Interviewer: The target is a kinase from Actinomycetes: MTTRPTLFLTVGLPGTGKTTEARRIEVEEQALRLTKDEWVKALYGLANPPSASDVIEGRLIEIGLRALDLGINVVIDFGLWGRDERSALRQAAADLGAAVEMRYFELPPAEQRRRLDRRQAEEPHTTWHMSDEELARWAAIISIPTEGELDGSEPVDCPPAEFATWEDWRRHRWPPSAP

The starting minibinder is: SEYEKKVEEIIKLFIDFIKDVFKEMDKEEVKELKKNVKELAKLLKDPRSIQYGVKKLIVDFLDEYQ

Modelled complex:
């Protein structure tokens, strides 16, 4: 039986360095790396992700949580823009007795664009073109983690009132199969 | 080893996931999926990580679904 595993969460918009850090964690912490964009693109080709990407994320989360339960470190590299998404995963890790390490990534827009263009040129199999309009829209949507979220000092939120547990919330947000 | 057994269990979960995807796809979609998974497998080259085992099984799975 291994000691307490860690769930690593990389948070940020595309092109902000989160996947670079996720790859470092994979090697240095011997973690299972779950980079959503790689799996979505591999399964559905070079087009923009289909509406089923939530299902893919849900299946990857279930695989990651099983790995965590087995004592294997996991990094979830999805973006995790919503506070509820981060709370659900913090609670899932706590339920398994795992530690959580969360890191937020941001860059000035020009640097972000440069990194995205480089990644598309170097790794076309795992990426899509992302317009400046899309990046601006997503920047307006992201819920920036608080310092207490990042260092773990804030208690995990209660789930929204219509959900009895974070597990129920997760199944709604990230269904493991299409309806 | 125990680590290897844990990796094998996780790989089986990935395989089950991929089998479910294939059940939902027509013949042309399956062909494109095989191509894309083979491309992903080329990117998973680190033999010191869990991804090495995942890469190997994805490739073997694709050969089975020819």
């Amino acid at each position: 039986m291994t000691t307490r595993p860690t769930l690593f969460l990389t948070v940020g918009l595309p092109g902000t360095g989160k996947t670079t850090e996720a790859r470092r964690i994979e090697v240095e912490e011997q973690a299972l790396r779950l980079t959503k964009d790689e799996w979505v693109k591999a399964l559905y080709g070079l087009a923009n992700p289909p509406s089923a990407s939530d299902v893919i994320e849900g299946r990857l989360i279930e695989i990651g949580l099983r790995a965590l339960d087995l004592g294997i470190n996991v990094v979830i590299d999805f973006g995790l823009w919503g506070r509820d998404e981060r709370s659900a995963l913090r609670q899932a890790a706590a339920d398994l007795g795992a530690a959580v390490e969360m890191r937020y990534f941001e860059l000035p827009p020009a640097e972000q664009r440069r990194r995205l263009d480089r990644r598309q040129a170097e790794e076309p199999h795992t990426t899509w073109h992302m317009s400046d309009e899309e990046l601006a829209r997503w920047a307006a949507i992201i819920s920036i983690p608080t310092e207490g979220e990042l260092d773990g000092s804030e208690p995990v939120d209660c789930p929204p009132a219509e959900f009895a547990t974070w597990e129920d919330w997760r199944r709604h947000r990230w269904p493991p199969s299409a309806p | 080893s125990e680590y290897e057994k844990k990796v094998e269990e996780i790989i089986k979960l990935f395989i089950d996931f991929i089998k479910d995807v294939f059940k939902e796809m027509d013949k042309e979609e399956v062909k494109e999926l095989k191509k894309n998974v083979k491309e992903l497998a080329k990117l998973l080259k680190d033999p010191r990580s869990i991804q090495y085992g995942v890469k190997k099984l994805i490739v073997d799975f694709l050969d089975e679904y020819q």

Designer: All structures and binding effects here are computed predictions, not experimental findings.

Interviewer: If the binder carried I10->Y/I50->V, would it bind more strongly?

Designer: No, predicted binding weakens sharply. In the parent sequence, our best so far, I10 in helix 1 touches target A67, L70 and I72, while I50 in helix 3 meets target L32 and I72. The variant has no reliable pose. Tyrosine may crowd this hydrophobic patch, or valine underfill it.

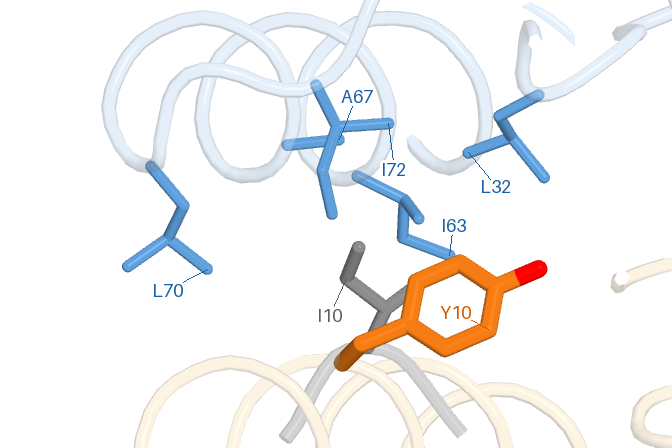
I10->Y overlaid on the parent's pose, with the old side chain gray, the new orange, and target residues including A67, L70 and I72 blue. Each close-up shows one of several predicted models, with close polar atoms joined by dashes; the text follows the consensus of the predictions, so the two can differ.

Interviewer: Should I worry that L13->R might wreck binding?

Designer: No, it seems to leave predicted binding alone. Like leucine, arginine reaches from helix 1 to target I63 and R66, probably using its hydrocarbon stem, but it also brings positive charge near R66. L13 stays.

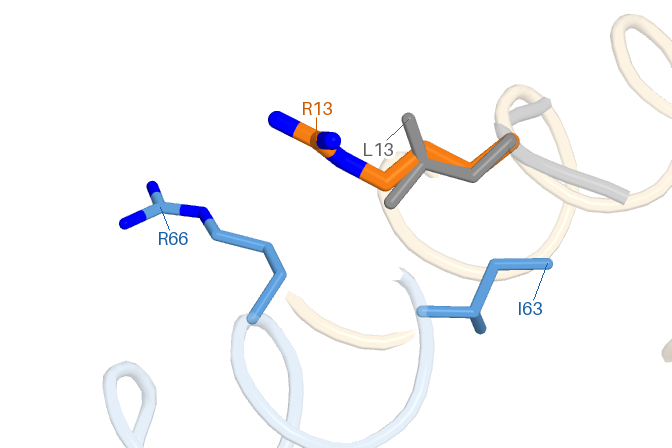
L13->R beside target I63 and R66.

Interviewer: True or false: relative to the parent sequence, F14->L would favor binding.

Designer: False; it is predicted to disfavor binding heavily. F14, in helix 1, nestles among target L32, L34, W39 and I63. With leucine, the binder cannot be placed confidently, suggesting that a smaller, nonaromatic side chain fills this pocket poorly.

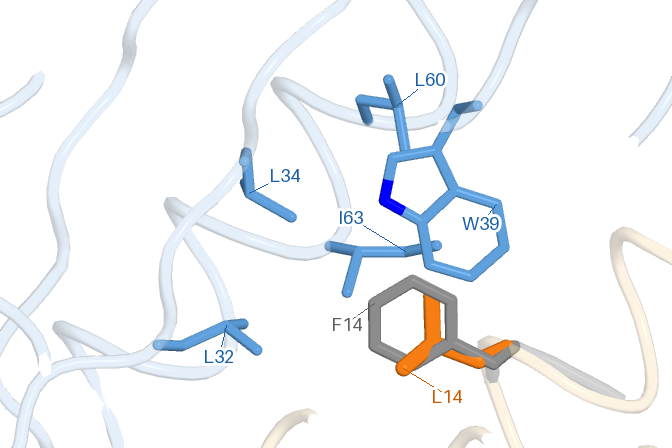
F14->L among target L32, L34, W39 and I63.

Interviewer: What is your best estimate: does F17->Y/N36->W strengthen, weaken or preserve binding?

Designer: It weakens it greatly, by this prediction. F17 in helix 1 contacts target L43, I56, R59 and I63, and N36 in helix 2 hydrogen-bonds to the backbone of target A42. No dependable pose emerges. The added hydroxyl, the bulky tryptophan or both could be responsible.

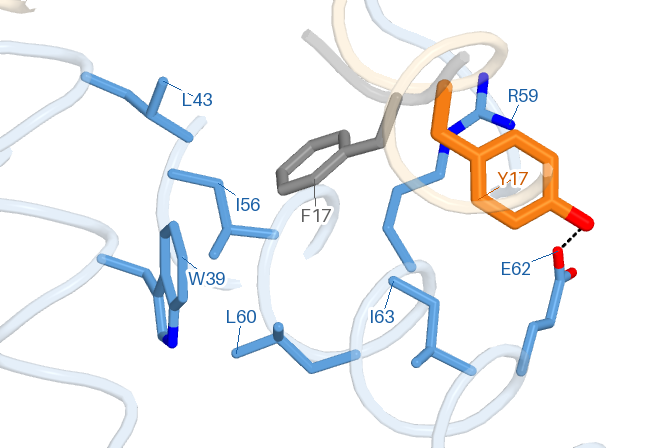
F17->Y with target L43, I56, R59 and I63.

Interviewer: Choose one label for D20->E: beneficial, detrimental or neutral.

Designer: Neutral, as modelled. D20 in helix 1 forms a salt bridge with target R59, which the longer glutamate only grazes. Elsewhere, binder K55 meets target W39 and pairs with E38, but approaches the like-charged R33. These shifts may cancel out. D20 stays.

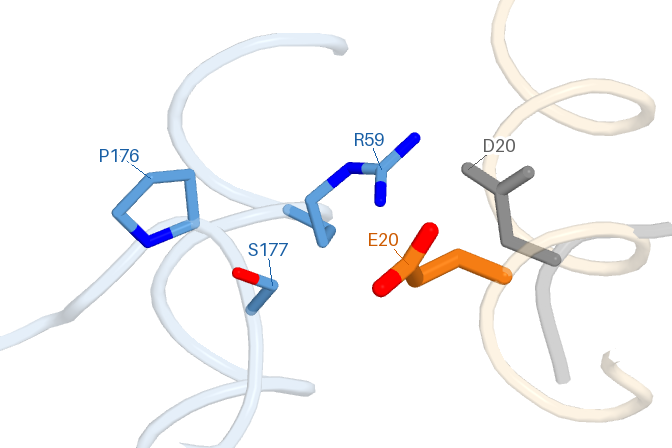
D20->E near target R59, P176 and S177.

Interviewer: Would binding get stronger with I58->Y?

Designer: No, it is expected to stay about the same. This helix 3 position trades target W39 for target L43, while binder N36 loses its hold on target A42. Contacts seem to be redistributed without net gain, so I58 remains.

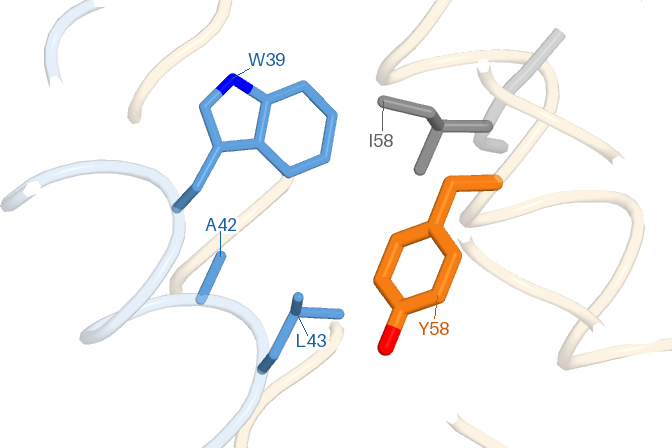
I58->Y beside target W39, A42 and L43.

Interviewer: I'm worried F17->L/Q51->N might wreck binding. Should I be?

Designer: No, it is predicted to enhance it, and this becomes the parent sequence. L17 retains only target R59 among phenylalanine's partners. In helix 3, N51 keeps glutamine's hydrogen bond to the backbone of target R33 and adds contacts with E26, L32 and R33. The shorter amide may fit more snugly, but neither substitution can take the credit alone.

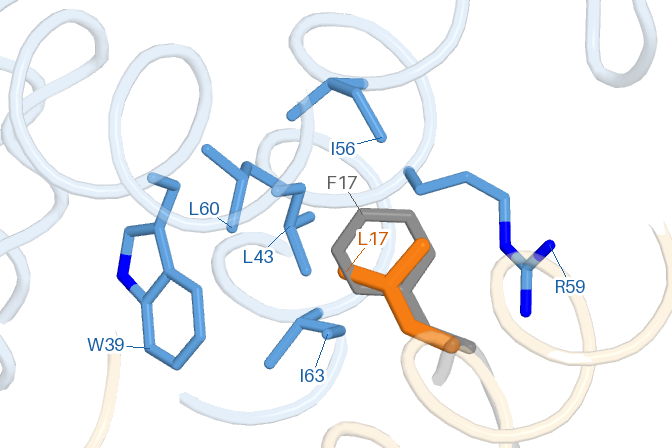
F17->L with target L43, I56, R59 and I63.

Interviewer: True or false: I10->W would favor binding over this parent sequence.

Designer: False; modelled binding is far worse. Binder I10 now rests against target A67, and tryptophan leaves no trustworthy pose. Together with the earlier tyrosine variant, that suggests too little room for an aromatic ring.

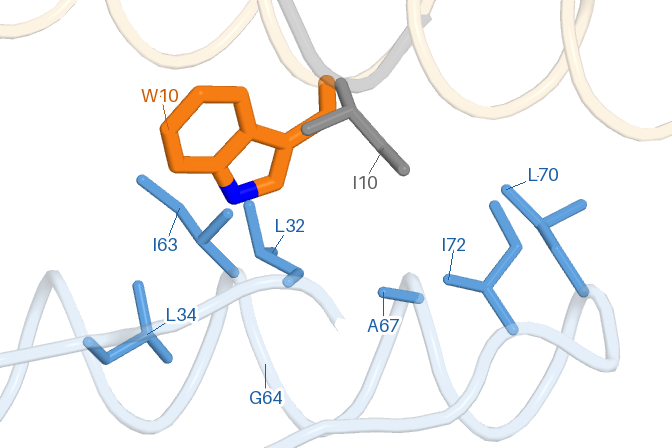
I10->W overlaid on the parent's pose, near target A67, L70 and I72.

Interviewer: Would you estimate that L13->F strengthens, weakens or preserves binding?

Designer: Weakens, by this prediction. Phenylalanine touches target I63 and R66 just as leucine does, while binder E39 loses target H125. The contacts offer no clear explanation, though a rigid ring may fit less easily than leucine or arginine.

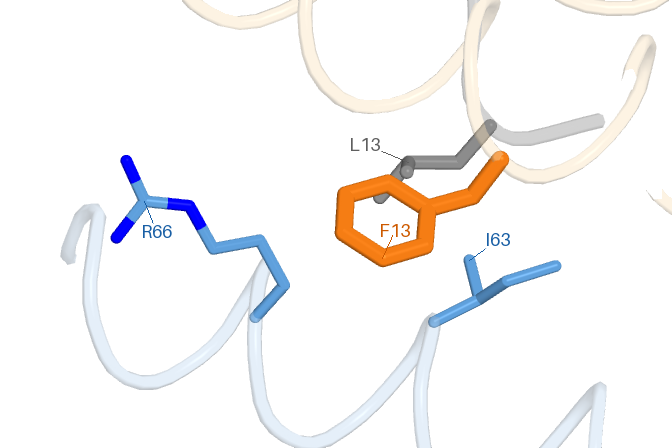
L13->F beside target I63 and R66.

Interviewer: Is F14->D/E39->V beneficial, detrimental or neutral?

Designer: Severely detrimental in the prediction, with no convincing pose. Aspartate would put a charge into the hydrophobic pocket that F14 fills, where shedding its water is probably costly. But E39 in helix 2 touches target H125, and replacing it may contribute too.

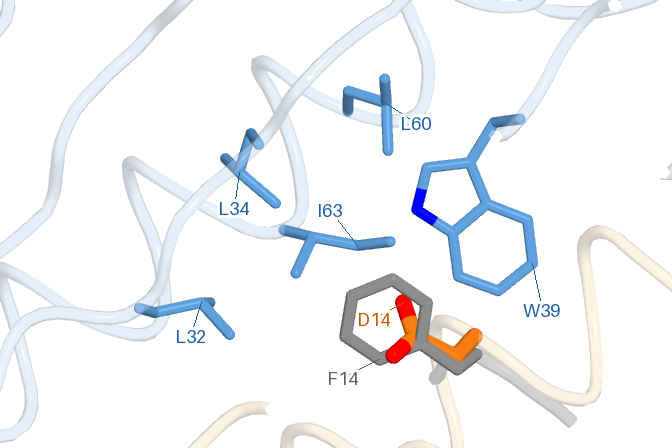
F14->D among target L32, L34, W39 and I63.

Interviewer: If the binder carried F14->Y, would it bind more tightly?

Designer: No, computed binding stays about level. Tyrosine keeps target L32, W39 and I63, losing L34. Set against the leucine result, this suggests that the aromatic ring is what matters. F14 stays.

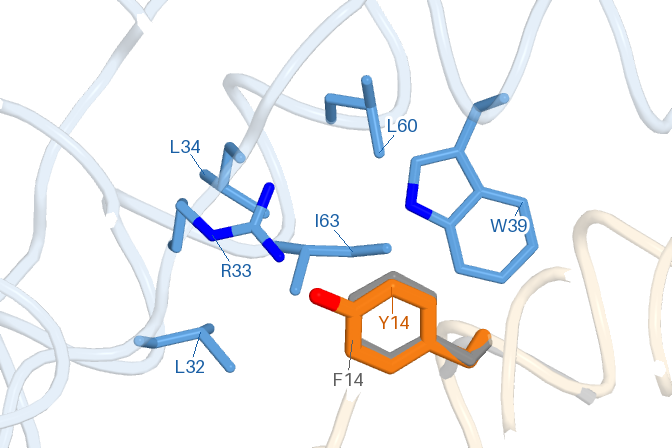
F14->Y among target L32, L34, W39 and I63.

Interviewer: Should I fear that K55->M might ruin binding?

Designer: No, predicted binding improves greatly, and M55 joins the parent sequence. K55 in helix 3 lies against target W39 and forms a salt bridge with E38, but sits near positive R33. Methionine keeps the W39 contact without any charge. Relieving repulsion while covering the ring with a nonpolar side chain plausibly outweighs the lost bridge.

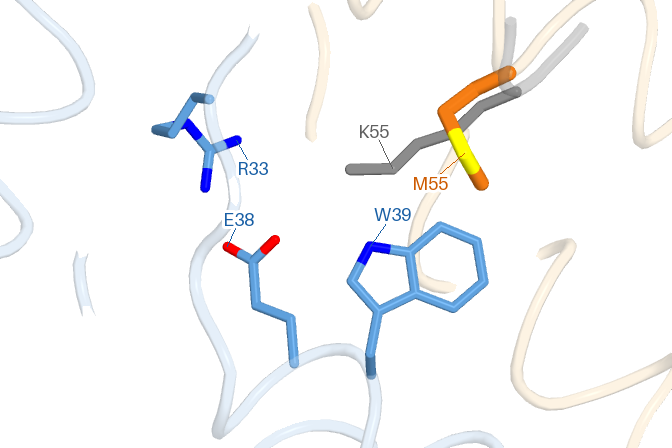
K55->M with target R33, E38 and W39.

Interviewer: True or false: K6->I would favor binding.

Designer: False; modelled binding is essentially unaffected. K6 in helix 1 touches target L70 and hydrogen-bonds to its backbone. Isoleucine loses that bond but touches both L70 and I72, apparently an even trade. K6 stays.

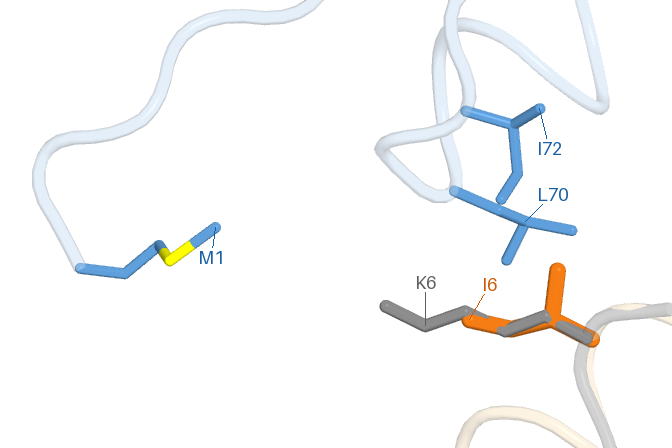
K6->I near target M1, L70 and I72.

Interviewer: What is your estimate for L43->K/N51->Q: stronger, weaker or preserved binding?

Designer: Weaker, by this prediction. Binder L43 in helix 2 has no consistent partner, whereas lysine forms a salt bridge with target E123. Q51 keeps asparagine's contacts with target E26 and R33, including the backbone hydrogen bond, but binder S49 no longer rests on E26. That fits a preference for the shorter amide, although lysine could also be at fault.

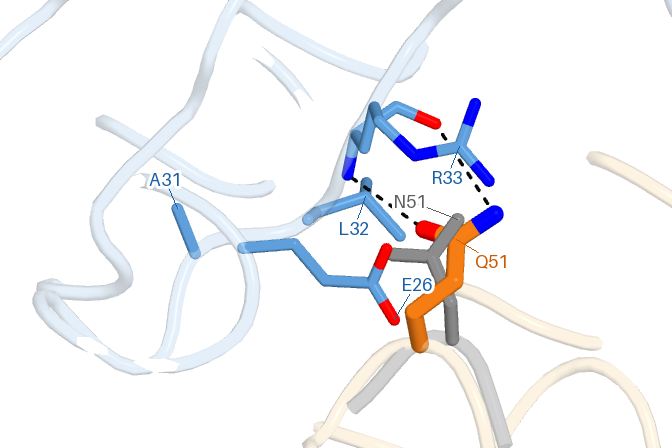
N51->Q beside target E26, A31, L32 and R33.

Interviewer: Which label fits L33->I: beneficial, detrimental or neutral?

Designer: Beneficial, as predicted, so it is carried forward. Both side chains reach from helix 2 to target L43, so the contacts don't explain the gain. Isoleucine's different branching may fit that surface better.

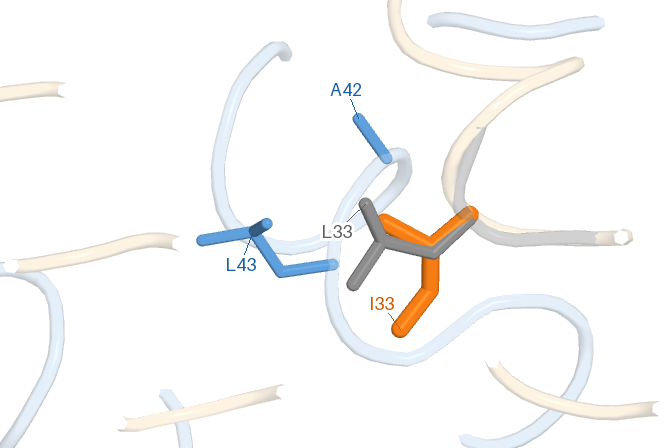
L33->I beside target A42 and L43.

Interviewer: Which design is best overall?

Designer: The one carrying F17->L/L33->I/Q51->N/K55->M, which has a confidently modelled interface and is predicted to bind far better than the start.

Its sequence is: SEYEKKVEEIIKLFIDLIKDVFKEMDKEEVKEIKKNVKELAKLLKDPRSINYGVMKLIVDFLDEYQ

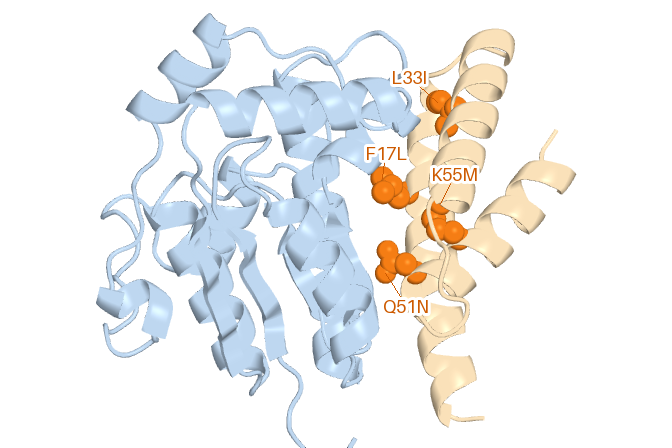
The whole final complex, with the target pale blue, the binder pale orange and side chains that differ from the start as orange spheres.

Interviewer: What does this target want from a binder?

Designer: The predictions favor a hydrophobic center with carefully sized side chains. That means phenylalanine or tyrosine at binder position 14, against target L32, W39 and I63, with isoleucine at 10 and leucine or arginine at 13. They favor methionine at 55 against target W39 and isoleucine at 33 against target L43, along with the binder's L17 and N51 as a pair.

Around that center, binder N51 and N36 hydrogen-bond to the target backbone, while binder E9 and D20 pair with target R66 and R59. Binder positions 6, 20 and 58 tolerate the substitutions tried without gain. The predictions argue against aromatic bulk at 10 or 13, losing the ring at 14, and positive charge at 55 beside target R33, even when it comes with a salt bridge.